The starting design was a 125-residue nanobody (VHH) directed against an acetyltransferase (GNAT) domain-containing protein from Arthrobacter. It lay mainly across the target's strands, with CDR2 and CDR3 supplying most of the interface and part of the framework resting alongside.

Target sequence: MARWHWSCRSITTPEAWTLLLGIWYDGVIIGCQDIGAKDFSVLKTVSTGSWLKQSAQGLGLGKEMRAAVVSYAFDHLRADIAESEAAAWNEKSLGVSRALGYELNGTYRTNWGPKVEEVQRVRLTPETFKRPNWTLKVEGHEPWARFLGLD

Starting nanobody sequence: QVQLVESGGGLVQAGGSLRLSCAASGRTFSLIVMGWFRQAPGKEREFVAAIILEVDLTYYADSVKGRFTISRDNAKNTVYLQMNSLKPEDTAVYYCAAAVRLRGDPDFLRRADYWGQGTQVTVSS

Predicted structure:
Amino acid sequence: MARWHWSCRSITTPEAWTLLLGIWYDGVIIGCQDIGAKDFSVLKTVSTGSWLKQSAQGLGLGKEMRAAVVSYAFDHLRADIAESEAAAWNEKSLGVSRALGYELNGTYRTNWGPKVEEVQRVRLTPETFKRPNWTLKVEGHEPWARFLGLD
Amino acid sequence: QVQLVESGGGLVQAGGSLRLSCAASGRTFSLIVMGWFRQAPGKEREFVAAIILEVDLTYYADSVKGRFTISRDNAKNTVYLQMNSLKPEDTAVYYCAAAVRLRGDPDFLRRADYWGQGTQVTVSS
């Protein structure tokens, strides 16, 4: 059974914060996820990034990781929007986004010298989120919410 | 601002070893991940290895897995790349990179926020 554990290193003010989450499966760290926001009290928008060990890929854990952090953002942080992005060629990441109900949100270019890379932006709302059939158990939310001024 | 300075490159015979260092200075508290890329003449820059600093999670390109090891010291401002069993195809300029976010890519340093100047590694037969 996967256990999601908040092993956090935060660079935070209420106006600009990033929360780093370790992902533990049977006592072994298998990945990390960050979640961050700027001007969250006004914009109600979070962004996420993730990394999963190669040995843990292909087991559906990437989808579960993203579903967990997005559920936290929508249900406890009361975010209106969750954003993410991936290189346009990254079928694995875009597949996870699609499976969770993310919609395409435009592209932009970046210089991966000398190569131009296209980055696909995606966004999700509580209404479009394809929610999992499990329930997220959250611990440690209240001190974090108070620090961010969310009460 | 973060500055990254690589060292430890040089000329080595095939089968030999080198250890690269990357020292980070400045506002390093914001860094989440550090790693290494390399670029041979006429080729695209390619991912080598990365480490997530708080939890020491590592990731390696297939071409170096089992031969290279990324690590960091207790000060957590310096990352090392131990390169063993070197081959001529490992010849390249090696770049240190660092990022303040994971970015959602499989090689999460491809859009790193900070890059070093590079150090040359040359492997002769």

All structures and changes in binding described here came from prediction, not measurement. Residues are numbered sequentially along each chain, not by an antibody scheme, and all mutations were in the binder.

In CDR3, R101, R110 and R111 formed salt bridges with target D34, E117 and E85, respectively, while L102 lay against the strand running from target C32 to D34. CDR2 residues I52, L57 and Y59 gathered around target W51, and framework residues F37, R45 and W115 met target W112.

The first variant combined L to Y at position 31 with T to I at position 58. It was predicted to bind about as effectively as the starting design, which remained the incumbent, or best design so far. Neither side chain at CDR1 position 31 held a steady contact, and both at CDR2 position 58 only grazed target W51. Binder E54 stopped packing against target R9, at no evident cost.

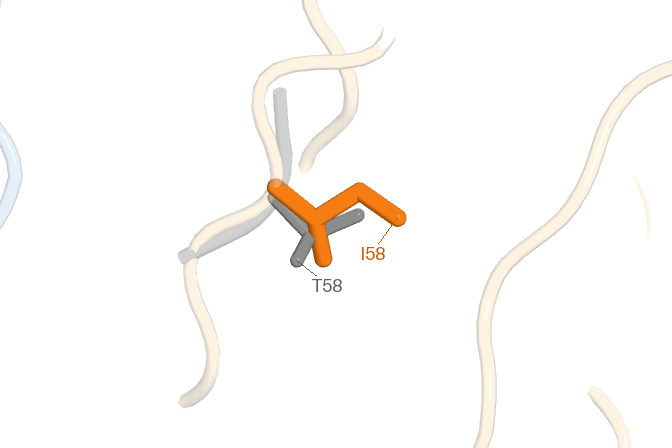
T to I at position 58, with the old side chain gray and the new one orange; target residues, blue in close-ups, are too distant to be drawn here. In every panel, a dashed line is a polar contact in that particular model; only those that persist from model to model count as bonds in the text.

Judged against the incumbent, G to D at position 104 conferred improved predicted binding. This CDR3 glycine had only skimmed the target. The aspartate formed a salt bridge with target R66 and hydrogen bonds with S50, S84 and S93, while its backbone bonded to target N90. A short carboxylate probably suited this polar site because it found both an opposite charge and hydrogen-bond donors. The mutation was carried forward.

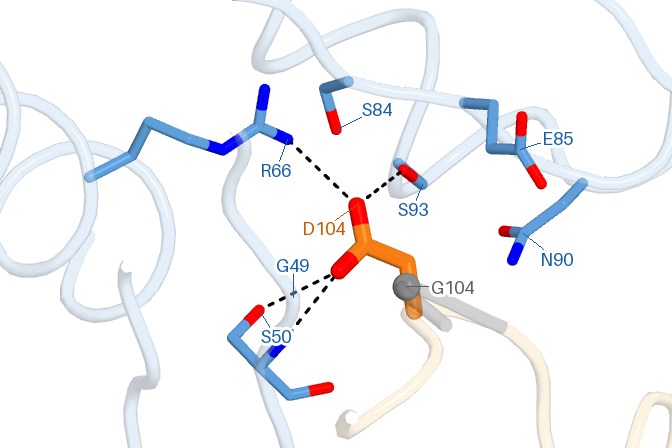
G to D at position 104, with target residues including S50, R66, S84, N90 and S93.

In the modelled complex, E to Y at position 54 with V to D at position 100 was roughly affinity-neutral, and neither was kept. In CDR2, Y54 still leaned on target R9 but gave up the glutamate's salt bridge to it and its contact with target L20. Backbone hydrogen bonds from binder F29 and L31 to R9 also disappeared, suggesting that this arginine contributed little. Position 100 stayed at the fringe of target T18.

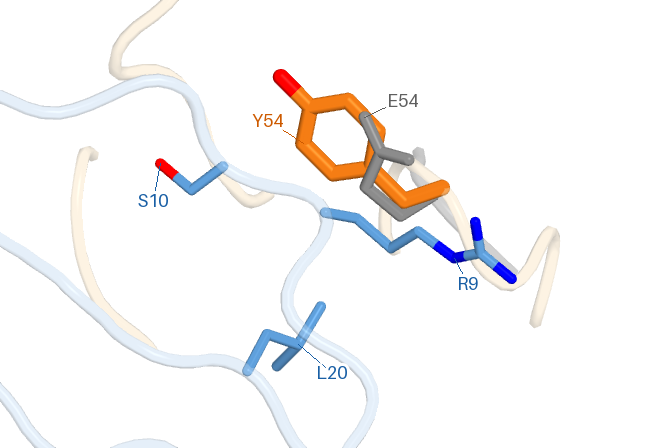
E to Y at position 54, with target R9, S10 and L20.

The variant carrying Y to H at position 59 and F to E at position 108 was a stronger predicted binder and became the incumbent. In CDR3, F108 had rested on target W51, whereas E108 lay against target A86, A87, W89 and N90, hydrogen-bonding to N90 and the A87 backbone. Binder H59 touched target W51 and Q54, and binder V33, A50 and P106 closed around W51 as L57 left it. The polar contacts and the repacking may both have helped, but neither mutation was tested alone.

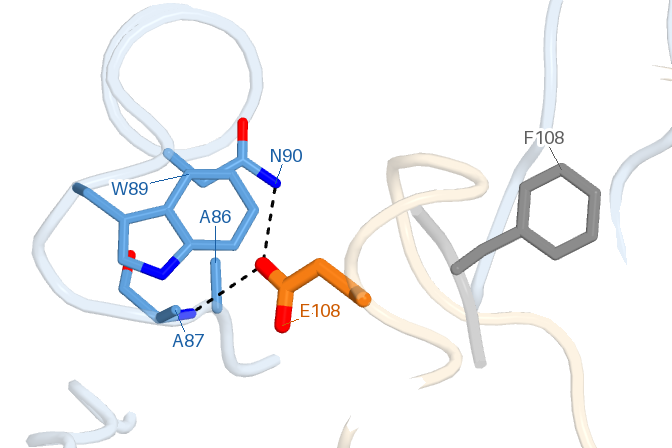
F to E at position 108, with the old binder overlaid on the new pose, beside target A86, A87, W89 and N90.

Relative to the incumbent, S to L at position 30 with D to R at position 104 conferred greatly diminished predicted binding, and the pair was discarded. Binder L30 gained contacts with target R9 and I11, and R104 still hydrogen-bonded to target S50 and S93. However, the salt bridge to target R66 gave way to a close approach of like charges. That repulsion was the likeliest cause, although the mutations were not separated.

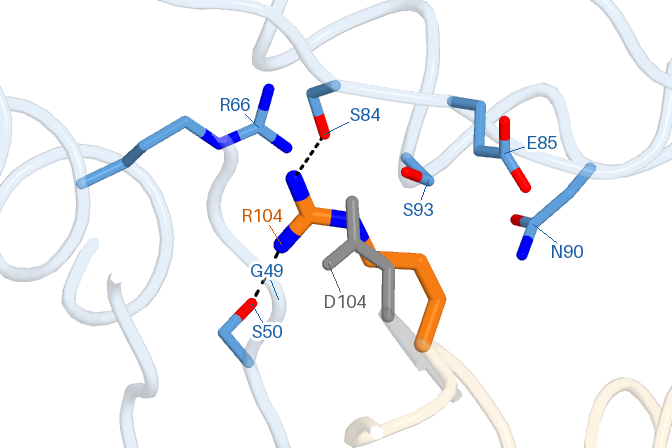
D to R at position 104, with target residues including S50, R66 and S93.

Together, E to S at position 54 and D to G at position 105 were computed to be affinity-enhancing, and both were retained. S54 kept only a glancing contact with target L20, against which the glutamate had packed. In CDR3, D105 had scarcely engaged the target, whereas G105 made a main-chain hydrogen bond with the backbone of target S50. Binder D104 also regained its backbone bond to target N90, and binder R110 replaced E108 against target W89. Glycine's flexibility may have let the loop settle closer, though the serine could also have contributed.

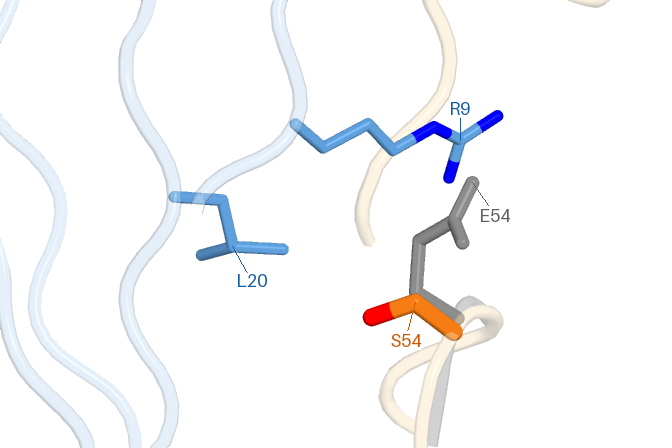
E to S at position 54, with target R9 and L20.

With I to L at position 32 and R to L at position 110, the nanobody was predicted to be a far weaker binder, and the incumbent stood. In CDR1, L32 kept target T18 and traded target L20 for D34. L110 lost the arginine's salt bridge with target E117 and its packing against target W89 and W112, and framework R45 also disengaged from W112. Arginine can lie along aromatic rings while pairing with a carboxylate, and leucine's inability to do both plausibly explained much of the loss.

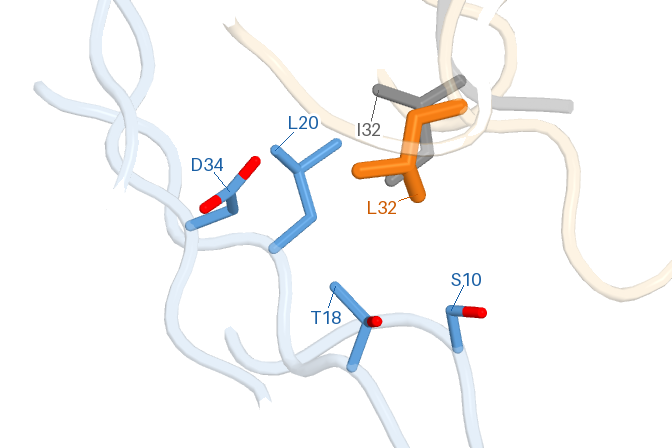
I to L at position 32, with target S10, T18, L20 and D34.

Compared with the incumbent, I to S at position 51 conferred no appreciable change in predicted binding and was not adopted. Both side chains at this CDR2 position merely brushed target W51, so there was apparently little interaction to lose.

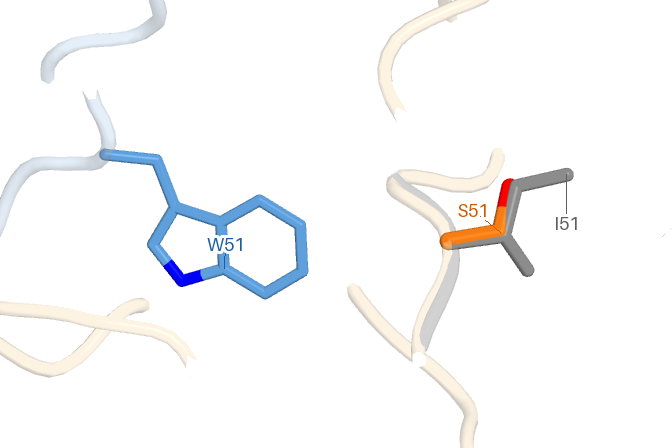
I to S at binder position 51, with target W51.

The combination of L to Y at position 57 and G to F at position 105 was strongly affinity-reducing in the prediction and was set aside. Binder L57 had contacted target G31 and K53, whereas Y57 met target I29 and W51. F105 also reached W51 but lacked the glycine's backbone bond to target S50. Elsewhere, binder V33 left W51, and the framework lost contacts with target W112. The added bulk may have disturbed the seating of the nanobody, with either mutation potentially responsible.

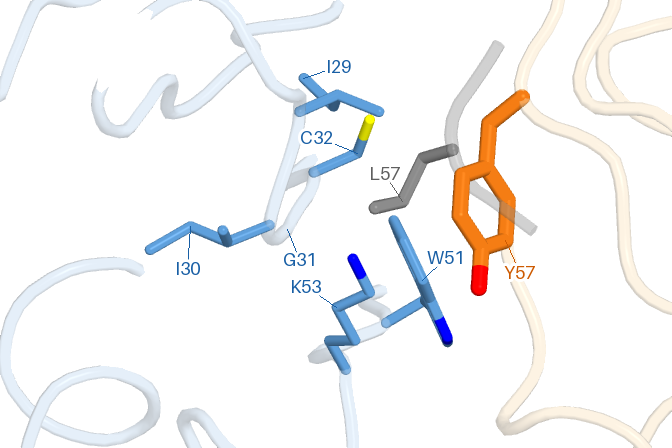
L to Y at position 57, with target residues including I29, G31, W51 and K53.

As a variant of the incumbent, R to W at position 101 was a weaker predicted binder and was not kept. The arginine had paired with target D34, hydrogen-bonded to target S47 and rested against target T18. Tryptophan retained only a marginal contact with D34, and neighbouring binder L102 lost its packing against target L20. A large neutral ring was apparently no substitute for a charged hydrogen-bond donor here.

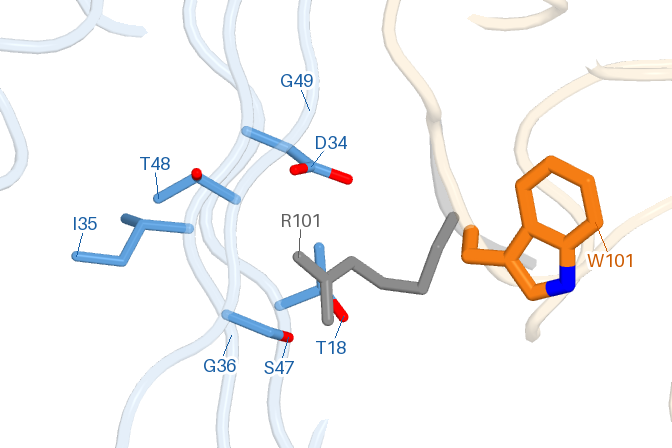
R to W at position 101, with target residues including T18, D34 and S47.

Judged against the incumbent, L to M at position 31 with R to E at position 101 conferred diminished predicted binding, and both were dropped. Position 31 went from grazing target R9 to having no stable partner. E101 forfeited the arginine's interactions with target T18, D34 and S47, consistent with a carboxylate being unable to form a salt bridge with aspartate. Taken with the tryptophan variant, this pointed to the loss of R101 as the cause.

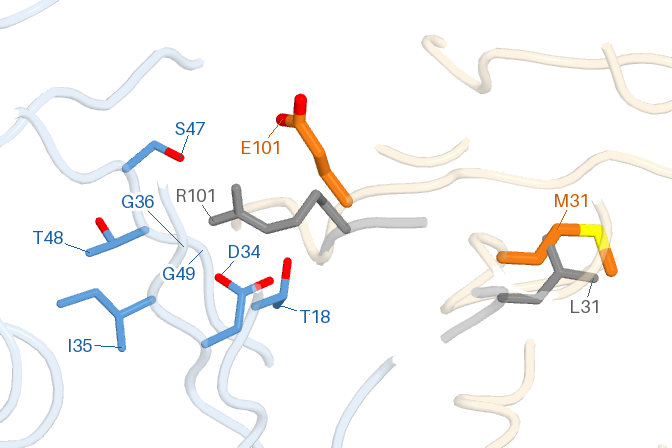
R to E at position 101 and L to M at position 31, with target residues including T18, D34 and S47.

For the modelled complex, R to G at position 103 was an essentially affinity-neutral change, leaving the incumbent in place. This CDR3 arginine had only skirted target G49 and S50. Glycine added a hydrogen bond between its own backbone and that of S50, but the extra contact brought no clear benefit.

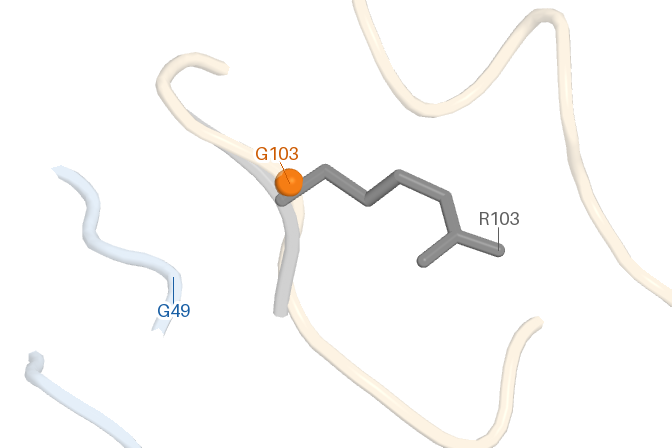
R to G at position 103, with target G49.

The variant with V to P at position 100 was predicted to be about as effective a binder as the incumbent and was not retained. Valine had made slight contact with target T18, and proline made none that persisted. As with the earlier aspartate, this side chain seemed to matter little to the interface.

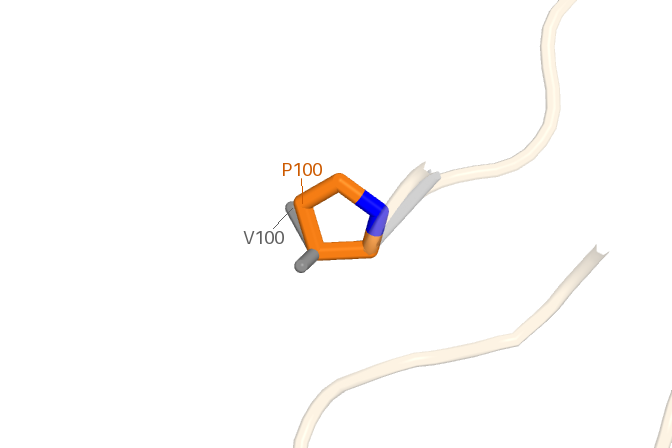
V to P at position 100, with no target residue near enough to be drawn.

Set against the incumbent, A to M at position 50 conferred reduced predicted binding and was rejected. Both side chains at this CDR2 position contacted target W51. With methionine, however, binder V33 lost W51, and the hydrogen bonds from binder K65 to target Q54 and from binder G105 to target S50 disappeared. Despite some new packing elsewhere, the longer side chain probably crowded a site that alanine already fitted.

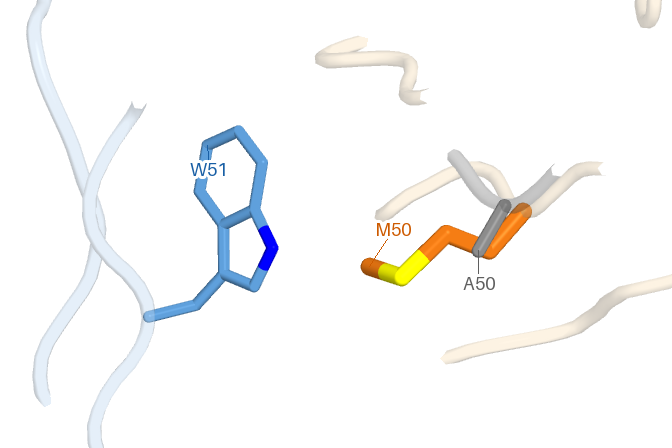
A to M at position 50, with target W51.

Mutating V to Y at position 33 was computed to be affinity-reducing, so the incumbent was unchanged. Tyrosine at this CDR1 position lay against target W51, as valine had, but binder K65 lost its hydrogen bond to target Q54. The larger ring may have shifted the fit around the tryptophan, although the contacts offered only a partial explanation.

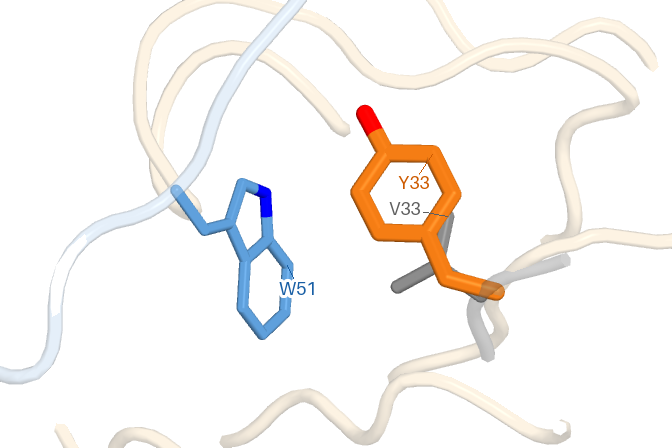
V to Y at position 33, with target W51.

The variant pairing S to D at position 54 with R to L at position 110 was a much weaker predicted binder and was discarded. D54 gained a salt bridge with target R9 and packing against target L20, though binder K76 now lay close to the like-charged R9. L110 held none of the arginine's contacts with target W89, W112 and E117, and binder R45 again let go of W112. The large loss in both variants containing L110 implicated that mutation, although it was never tested alone.

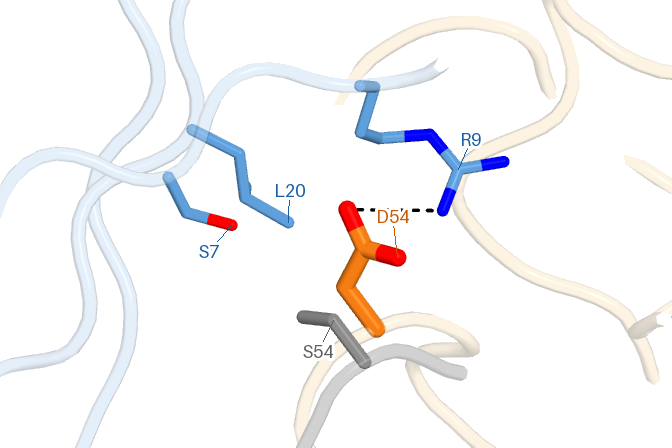
S to D at position 54, with target S7, R9 and L20.

Relative to the incumbent, I to E at position 52 conferred diminished predicted binding and was not adopted. The glutamate kept this CDR2 position's contacts with target C32 and W51, while binder R45 lost its backbone hydrogen bond to target W112. Placing a charge against a largely nonpolar surface probably carried a desolvation cost that isoleucine avoided.

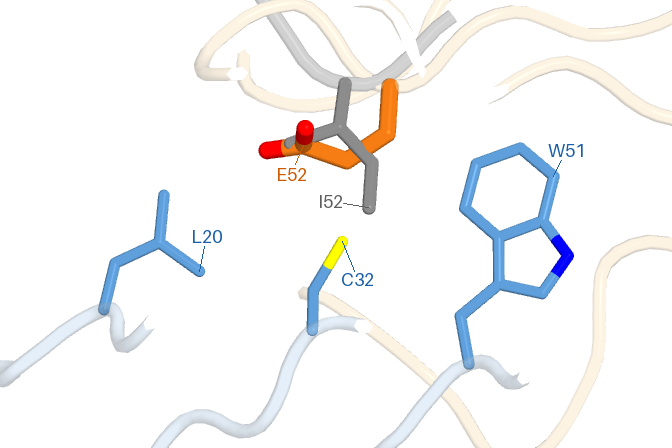
I to E at position 52, with target L20, C32 and W51.

The best design overall carried five mutations: E to S at position 54, Y to H at position 59, G to D at position 104, D to G at position 105 and F to E at position 108. It was predicted to bind far better than the starting design, and its interface was modelled with confidence.

Final nanobody sequence: QVQLVESGGGLVQAGGSLRLSCAASGRTFSLIVMGWFRQAPGKEREFVAAIILSVDLTHYADSVKGRFTISRDNAKNTVYLQMNSLKPEDTAVYYCAAAVRLRDGPDELRRADYWGQGTQVTVSS

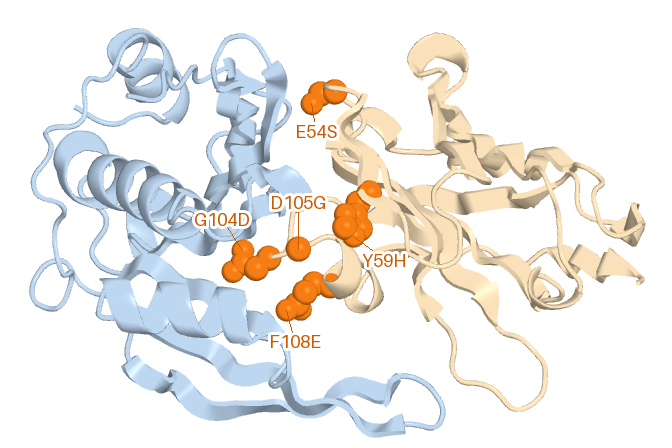
The final complex, with the target pale blue, the binder pale orange and the side chains that differ from the start shown as orange spheres.

For this target, the predictions favored a CDR3 whose charges matched their local partners. That meant arginine at position 101 for target D34 and S47, aspartate at 104 for target R66 and the nearby serines, and arginine at 110 for target E117, W89 and W112. Glycine at 105 and glutamate at 108 added hydrogen bonds, although they arrived with S54 and H59, respectively, and cannot take sole credit. Binder L102, R111 and the framework patch around target W112 also formed part of the interface but were never varied.

Around target W51, the predictions favored compact nonpolar side chains, namely binder V33, A50 and I52. They disfavored added bulk at 33 or 50, a negative charge at 52 and replacement of R101, as well as the variants with arginine at 104, leucine at 110, or aromatic rings at both 57 and 105. Binder positions 31, 51, 58, 100 and 103 appeared comparatively tolerant, and new contacts near target R9 did not make up for the loss of a CDR3 charge pair.